A minibinder against the small subunit of 3-isopropylmalate dehydratase

The starting design is a 70-residue minibinder that lays one strand and two helices against the small subunit of a bacterial 3-isopropylmalate dehydratase. All structures and binding effects here are computed, not measured, and may be mistaken.

Target: MIAGRAVVVPQDDVDTDVLYPGPFLNVTDVTQMKAHLFEGLDPALRGRLGGDTALVVGANFGCGSSREHVPQAMRAAGIRFLVGRSFARIFHRNAVNLGLPAVVCAEAVDACTEGSRLELDFERGTIAVDGAPFPISPVAPFMRAIFAAGGLEPWMRDRLDTTTLVG

Starting design: QRYVLRVDGDESRKEARQGIQFFLDNILPDSDSASLFRLAEAFARAMARTKDPETRELGAKALKRLEAAQ

Predicted complex (target, then binder):
């Protein structure tokens, strides 16, 4: 079970350009990436984030060009998970790959206000808003393993070893 | 360097097949991350070194897909 406090971004079609500006795509340090998060949308949102944030979003969140920087910055800024009406396919895959859960539940989005307590239960397939549960699709054991490892890259690294060649 | 699976048992090979298949279906078509592609290549090569034919075959397929994408 993962808990968080709602920060609400109600707009539909929030694209990756407004979430993370193009001039900073060459930044590789995730602590520096988070300083650019929401820059084209609302920079004041950065001040509302904490290590316990659940980001509550509208439809087609993360549309536009692929920018892995967006979920990287979100994770670094303390966003534990997202719930939305829907996610752009590429954003959703990037978030999952980086170990950042993004779940679809329009009913939970409708029930949320700023600061609502959200509780995400992967095993039961529910998200609770201030104690009121709503169904989500259950998360498969492999996907839970990716989230526990912190993304696909660390998941793969944890399973590799090296040998030293002789000769 | 040569890469091998850290644990080479039935369960670990099954996990490896799940992970590389997820990469092929969901990452390779939509990503250009050089670091992830290099890691996936190392992972696929490690899979190709196992004694399990299914895991070797999927590792080899992944290497061909990675080569074609680059």
């Amino acid at each position: 079970m993962i808990a968080g406090r709602a920060v609400v971004v109600p707009q539909d079609d929030v694209d990756t350009d407004v979430l993370y500006p193009g001039p900073f795509l060459n930044v590789t340090d995730v602590t520096q990436m988070k300083a650019h998060l929401f820059e084209g949308l609302d920079p004041a949102l950065r001040g509302r984030l904490g290590g316990d944030t659940a980001l509550v979003v509208g439809a087609n969140f993360g549309c536009g060009s692929s920018r892995e920087h967006v979920p990287q910055a979100m994770r670094a800024a303390g966003i534990r998970f997202l719930v939305g009406r829907s996610f752009a396919r590429i954003f959703h895959r990037n978030a999952v790959n980086l170990g950042l859960p993004a779940v679809v539940c329009a009913e939970a989005v409708d029930a949320c206000t700023e600061g609502s307590r959200l509780e995400l239960d992967f095993e039961r397939g529910t998200i609770a808003v201030d104690g009121a549960p709503f169904p989500i699709s259950p998360v498969a054991p492999f996907m839970r393993a990716i989230f526990a490892a912190g993304g696909l890259e660390p998941w793969m690294r944890d399973r590799l070893d090296t040998t030293t060649l002789v000769g | 360097q040569r890469y091998v699976l850290r644990v080479d048992g039935d369960e670990s090979r099954k996990e490896a097949r799940q992970g590389i298949q997820f990469f092929l279906d969901n990452i390779l078509p939509d990503s250009d991350s050089a670091s992830l592609f290099r890691l996936a290549e190392a992972f696929a090569r490690a899979m190709a070194r196992t004694k399990d034919p299914e895991t070797r075959e999927l590792g080899a397929k992944a290497l061909k897909r990675l080569e074609a994408a680059q």

Residues cited up to position 43 are the binder's, and those from 66 onward are the target's. The binder's strand pairs with the target's C-terminal strand, with backbone hydrogen bonds from R2 to T163 and from V4 to D161. Just beyond it, R6 bonds to the target backbone at D158, R159 and L160.

The binder's helices cover a largely hydrophobic patch. From the first, F22 and F23 meet target L152, and from the second, L39, A40 and F43 surround target M156. In the connecting loop, D30 forms salt bridges with target R89 and R93, and S31 hydrogen-bonds to target E68. Each mutant is made from, and compared with, the best design so far, called the template.

1. R6P/N26Q/F43Y is predicted to be strongly deleterious. Proline at loop position 6 loses all of arginine's hydrogen bonds to the target backbone and only touches D161. Q26 rests on target R93 as asparagine did, while Y43 trades target M156 for R159. Proline has neither a backbone NH nor a side-chain donor, making it the likeliest cause, though the swaps are not separated.

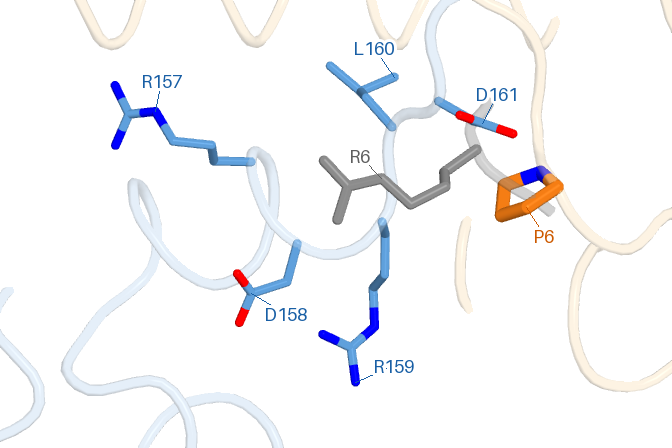
R6P beside target R157 to D161, with the old side chain gray, the new one orange and target residues blue. These views use one predicted model apiece and draw its polar contacts as dashes; the description keeps to bonds found in a majority of the models.

2. For Q1E/F22A, predicted binding is reduced. Position 1 goes from grazing the target to making no lasting contact. F22 reaches from the first helix to target F142, M143, I146 and L152, whereas alanine reaches only F142. The loss of buried hydrophobic surface probably matters more than the terminal swap.

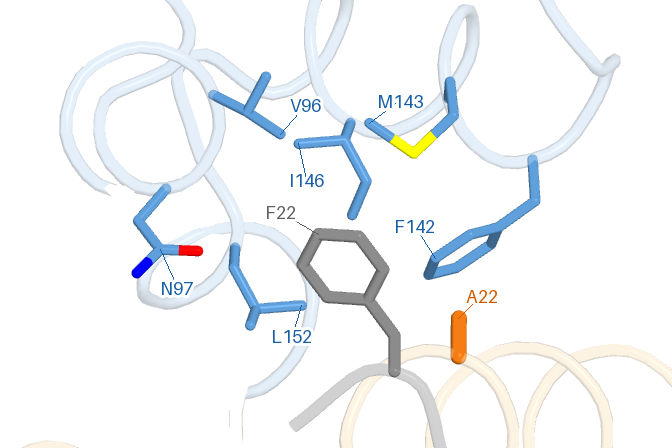
F22A with target F142, M143, I146 and L152.

3. The predicted effect of P29A/L39I is positive. Loop position 29 has no stable contact with either residue. In the second helix, I39 keeps leucine's contacts with target E153, M156 and R157 and adds L160, while binder F22 gains target R93 and V96. The branched side chain may fit better, or alanine may relax the loop. Both swaps enter the template.

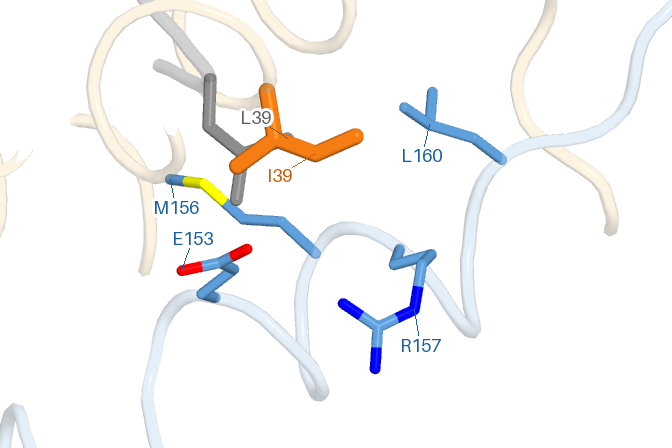
L39I with target E153, M156, R157 and L160.

4. F23T/A42L reduces predicted binding. Threonine touches target M156 in place of L152, and binder I27 shifts from target N97 to L152. L42 only brushes target L160, as alanine did. A small polar residue at 23 is plausibly a poor replacement for a ring on this nonpolar surface.

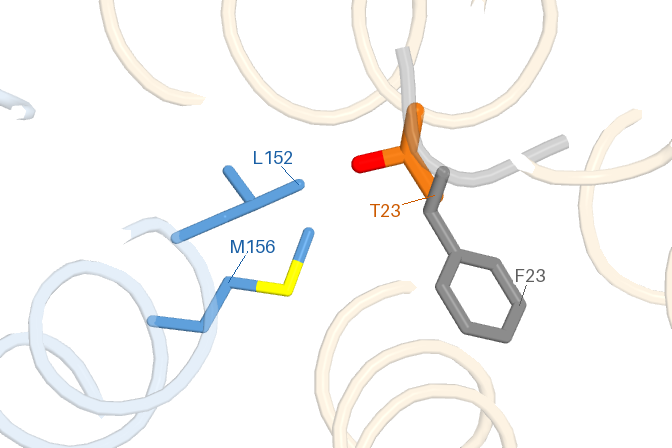
F23T with target L152 and M156.

5. R2L/I27F/I39Q is predicted to be deleterious. L2 makes a backbone bond to target T163 and lies against L165. F27 adds target R93 and L152 to its N97 contact, while binder F22 loses R93. Q39 loses target L160 and brings a polar amide beside M156, which may outweigh the added contacts.

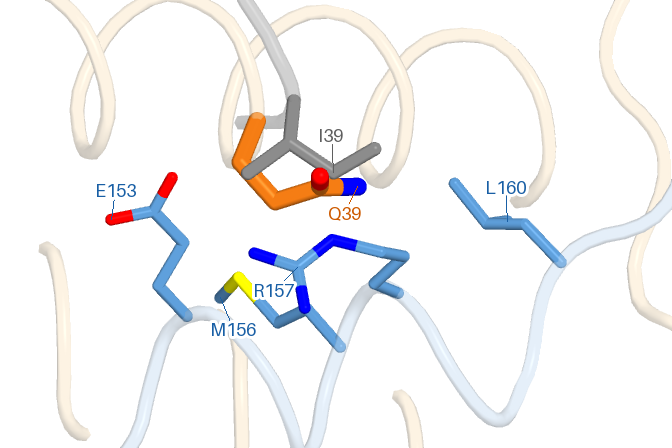
I39Q with target E153, M156, R157 and L160.

6. With V4T/S31P/F43Y, predicted binding is sharply reduced. T4 keeps the backbone bond to target D161 but no longer packs against it. P31 has no hydroxyl and loses the hydrogen bond to target E68. Y43 has the same neighbors as phenylalanine, so its contacts reveal no penalty.

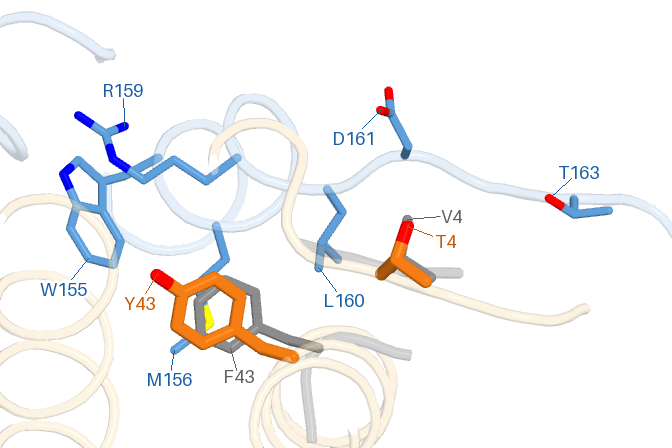
F43Y and V4T with target W155, M156, L160 and D161.

7. R2I/V4T/S31P has a large negative predicted effect. I2 bonds to the backbone of target T163 and touches L165, but T4 and P31 lose the same contacts as before. Binder F22 also leaves target R93 and V96. Since F43 is intact here, suspicion falls on the two swaps shared with the previous mutant.

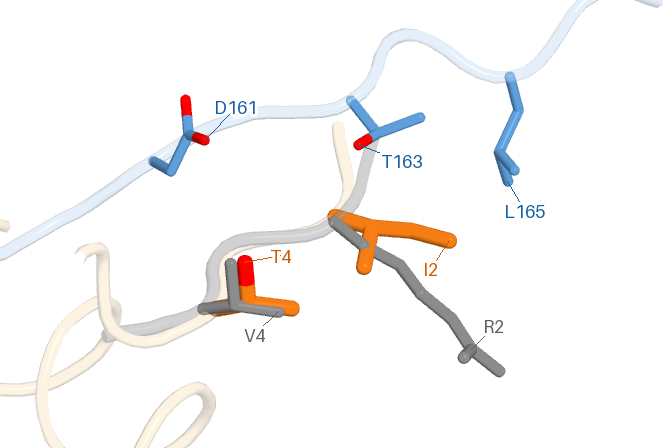
V4T and R2I with target D161, T163 and L165.

8. The predicted effect of E15D/N26Q, both in the first helix, is negative. Aspartate touches target W155 but loses glutamate's salt bridge to R159, presumably because it is one carbon shorter. Q26 forms a hydrogen bond with target R93 involving the backbone, while binder F22 loses R93 and V96.

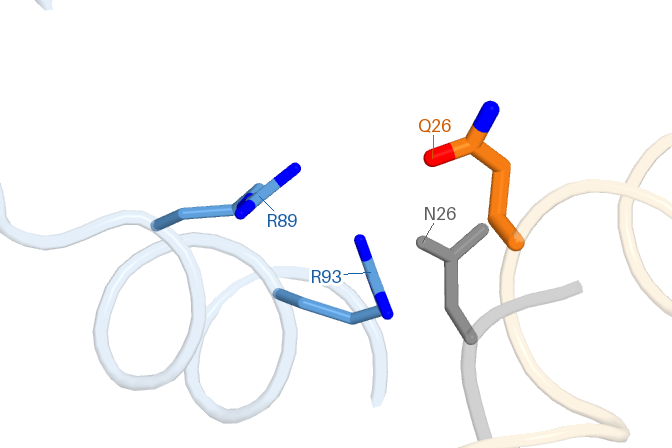
N26Q with target R89 and R93.

9. V4I/F43N is predicted to be highly deleterious. The model cannot place this binder reliably, so the new contacts are unknown. In the template, V4 lies on target D161, and F43 covers W155, M156 and L160. Exchanging that ring for a small amide seems more disruptive than adding one carbon to valine.

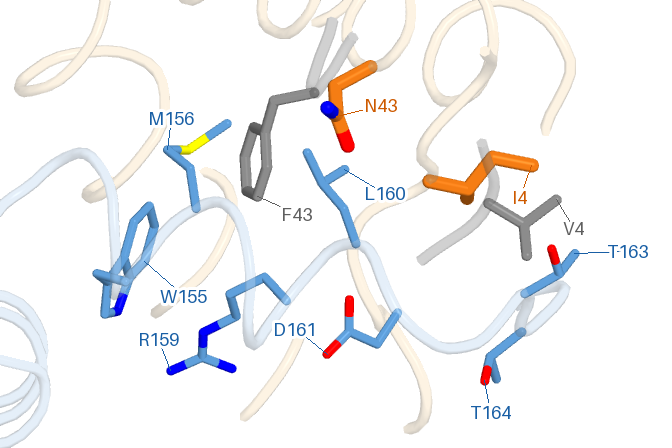
F43N and V4I with target W155, M156, L160 and D161.

10. With L5M/F23Y/A40V, predicted binding is improved. M5 stays at the fringe of the interface, Y23 keeps a ring on target L152, and V40 offers more nonpolar bulk to M156. Elsewhere, binder I20 reaches M156, F22 reaches N97 and R6 packs against D161. Tighter packing around M156 is a reasonable explanation, although no single swap can be credited. All three join the template.

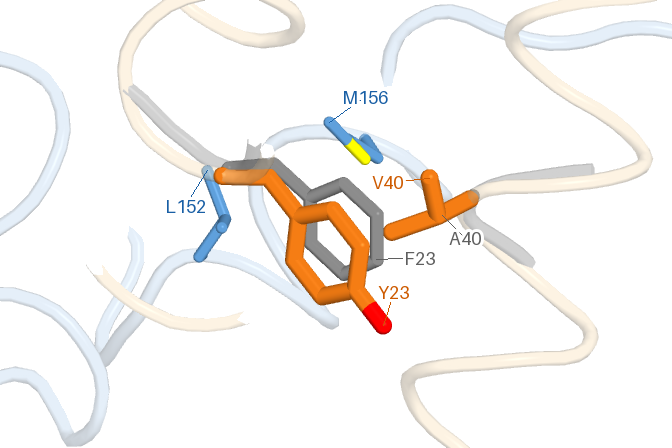
F23Y and A40V with target L152 and M156.

11. For Q18E/I39D, the predicted effect is strongly negative, and no reliable bound arrangement emerges. In the template, Q18 lies on target F142, and I39 on E153, M156 and R157. Both swaps bring negative charge to nonpolar contacts, and D39 might also be repelled by E153.

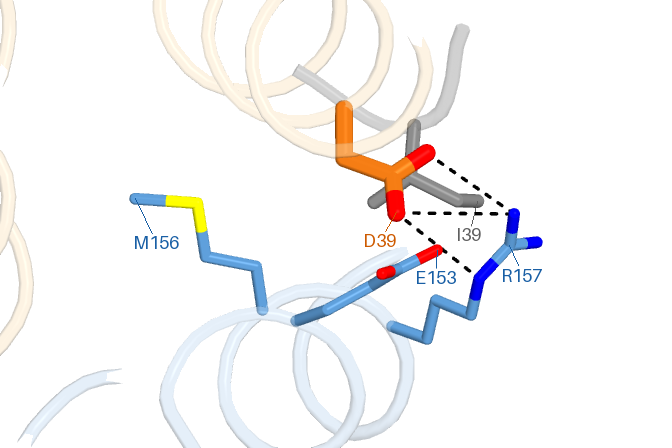
I39D with target E153, M156 and R157.

12. R6Y/Y23H greatly reduces predicted binding and leaves the binder's placement uncertain. Tyrosine is unlikely to reproduce arginine's set of hydrogen bonds to the target backbone, and it cannot form the salt bridge R6 now makes with D161. Histidine offers target L152 a smaller, more polar ring. Either change could be responsible.

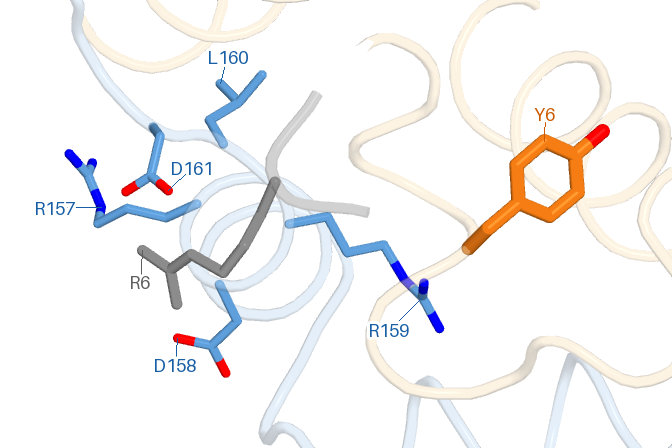
R6Y, laid onto the template's pose, with target R157 to D161.

13. R2K/I27T/S35F is predicted to be strongly deleterious. K2 loses the backbone bond to target T163 and only grazes T164. T27 replaces packing on target N97 with a hydrogen bond. F35, in the second helix, gives up serine's bond to target E153 and lies against E68 and L98, while binder S31 loses its bond to E68. The bulky ring may be displacing the loop.

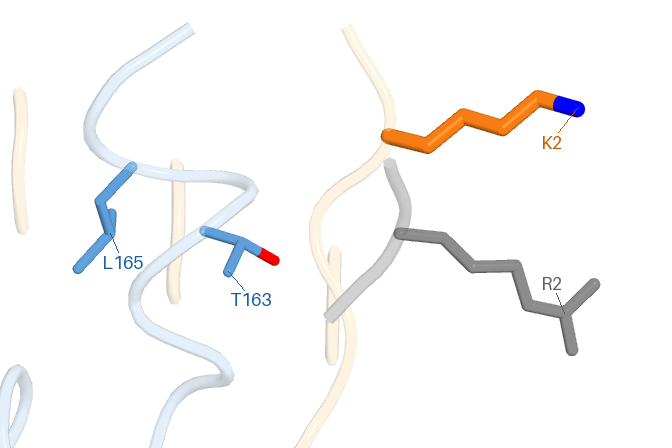
R2K with target T163 and L165.

14. Predicted binding is much reduced for F22Y/S31P/F43Y. Y22 keeps target F142 but moves from V96 and N97 toward M143 and L152, and binder Y23 loses L152. Y43 keeps phenylalanine's contacts. P31 again loses the bond to target E68, and binder D30 leaves target S66. The recurring cost of mutants containing S31P suggests that this loop contact or its shape matters.

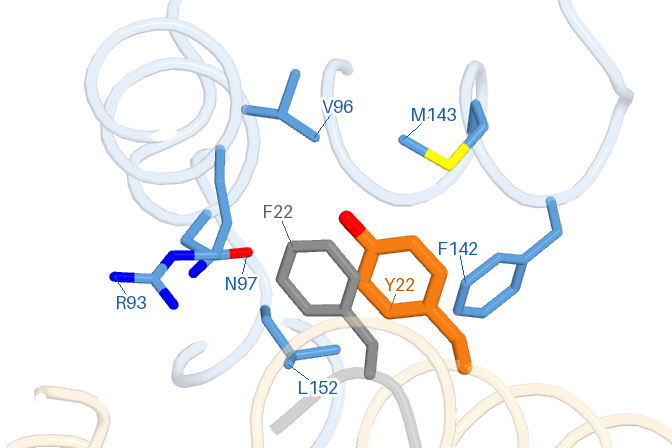
F22Y with target V96, N97, F142, M143 and L152.

15. Y3W/V4T/I27T has a negative predicted effect. On the strand, W3 keeps target L160 but trades T162 for D161, and T4 again retains only its backbone bond. T27 hydrogen-bonds to target N97, while binder D32 comes close to the like-charged target E68. The drop is smaller than when V4T accompanies S31P, which hints that proline contributes to those larger losses.

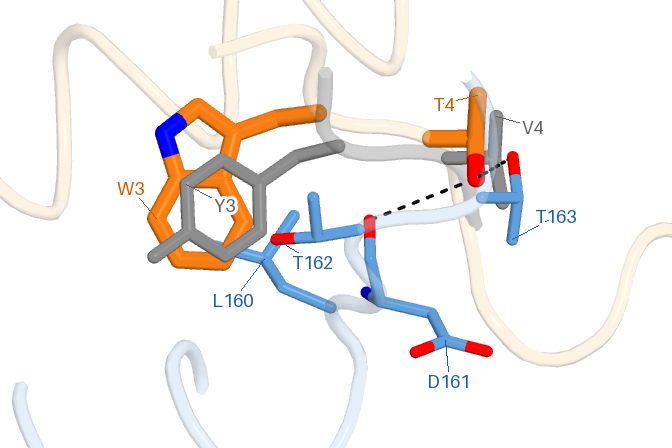
V4T and Y3W with target L160 to T163.

16. R2T/F22D is predicted to be highly deleterious. T2 keeps the backbone bond to target T163 but loses L165. D22 touches only target F142, giving up V96 and N97, and binder D32 again approaches target E68. As with alanine, the ring's coverage is lost, and a charge on this hydrophobic surface probably adds to the cost.

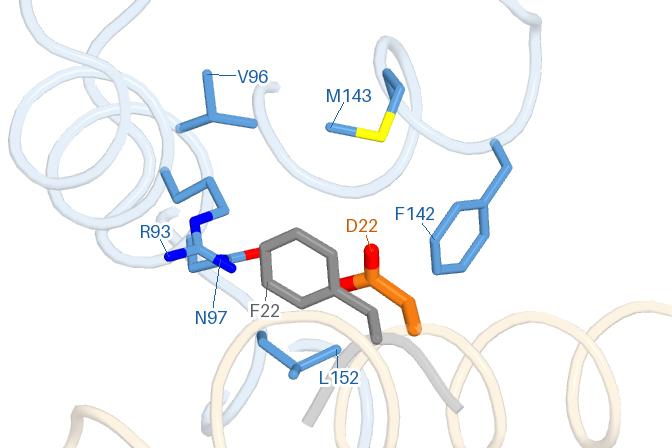
F22D with target V96, N97 and F142.

The best design is mutant 10, which carries L5M/F23Y/P29A/L39I/A40V relative to the start. Its predicted binding is greatly improved over the starting design, and its interface is modelled with confidence.

Final design: QRYVMRVDGDESRKEARQGIQFYLDNILADSDSASLFRIVEAFARAMARTKDPETRELGAKALKRLEAAQ

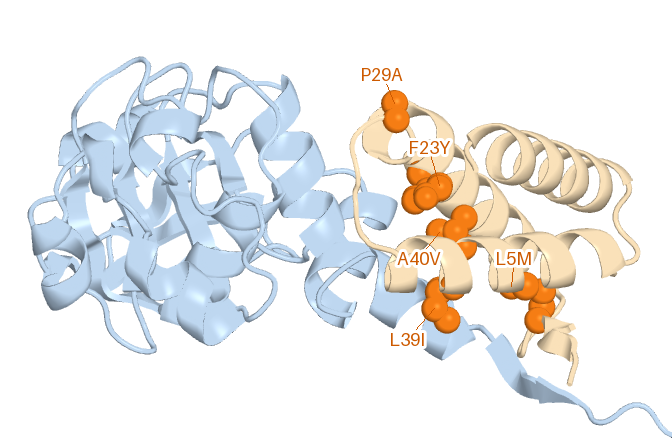
The final complex, with the target pale blue, the binder pale orange and side chains that differ from the start as orange spheres.

The predictions favor a binder that pairs its strand with target D161 to T163 and covers the hydrophobic patch around L152, W155 and M156. They favor valine at 4, and arginine at 6 to bond to the target backbone and D161. On the helices, they favor phenylalanine at 22 and 43, a large ring such as tyrosine at 23, and branched nonpolar residues at 27, 39 and 40. Around the rim, they favor keeping E15 for target R159, D30 for R93, S31 for E68 and S35 for E153.

The swaps to avoid are small or polar residues at 22, 23, 39 and 43, proline at 6 or 31, and a bulky ring at 35. Tyrosine at 22 or 43 appears only in mutants with much lower predicted binding. Because every mutant combines swaps, each of these preferences is an inference.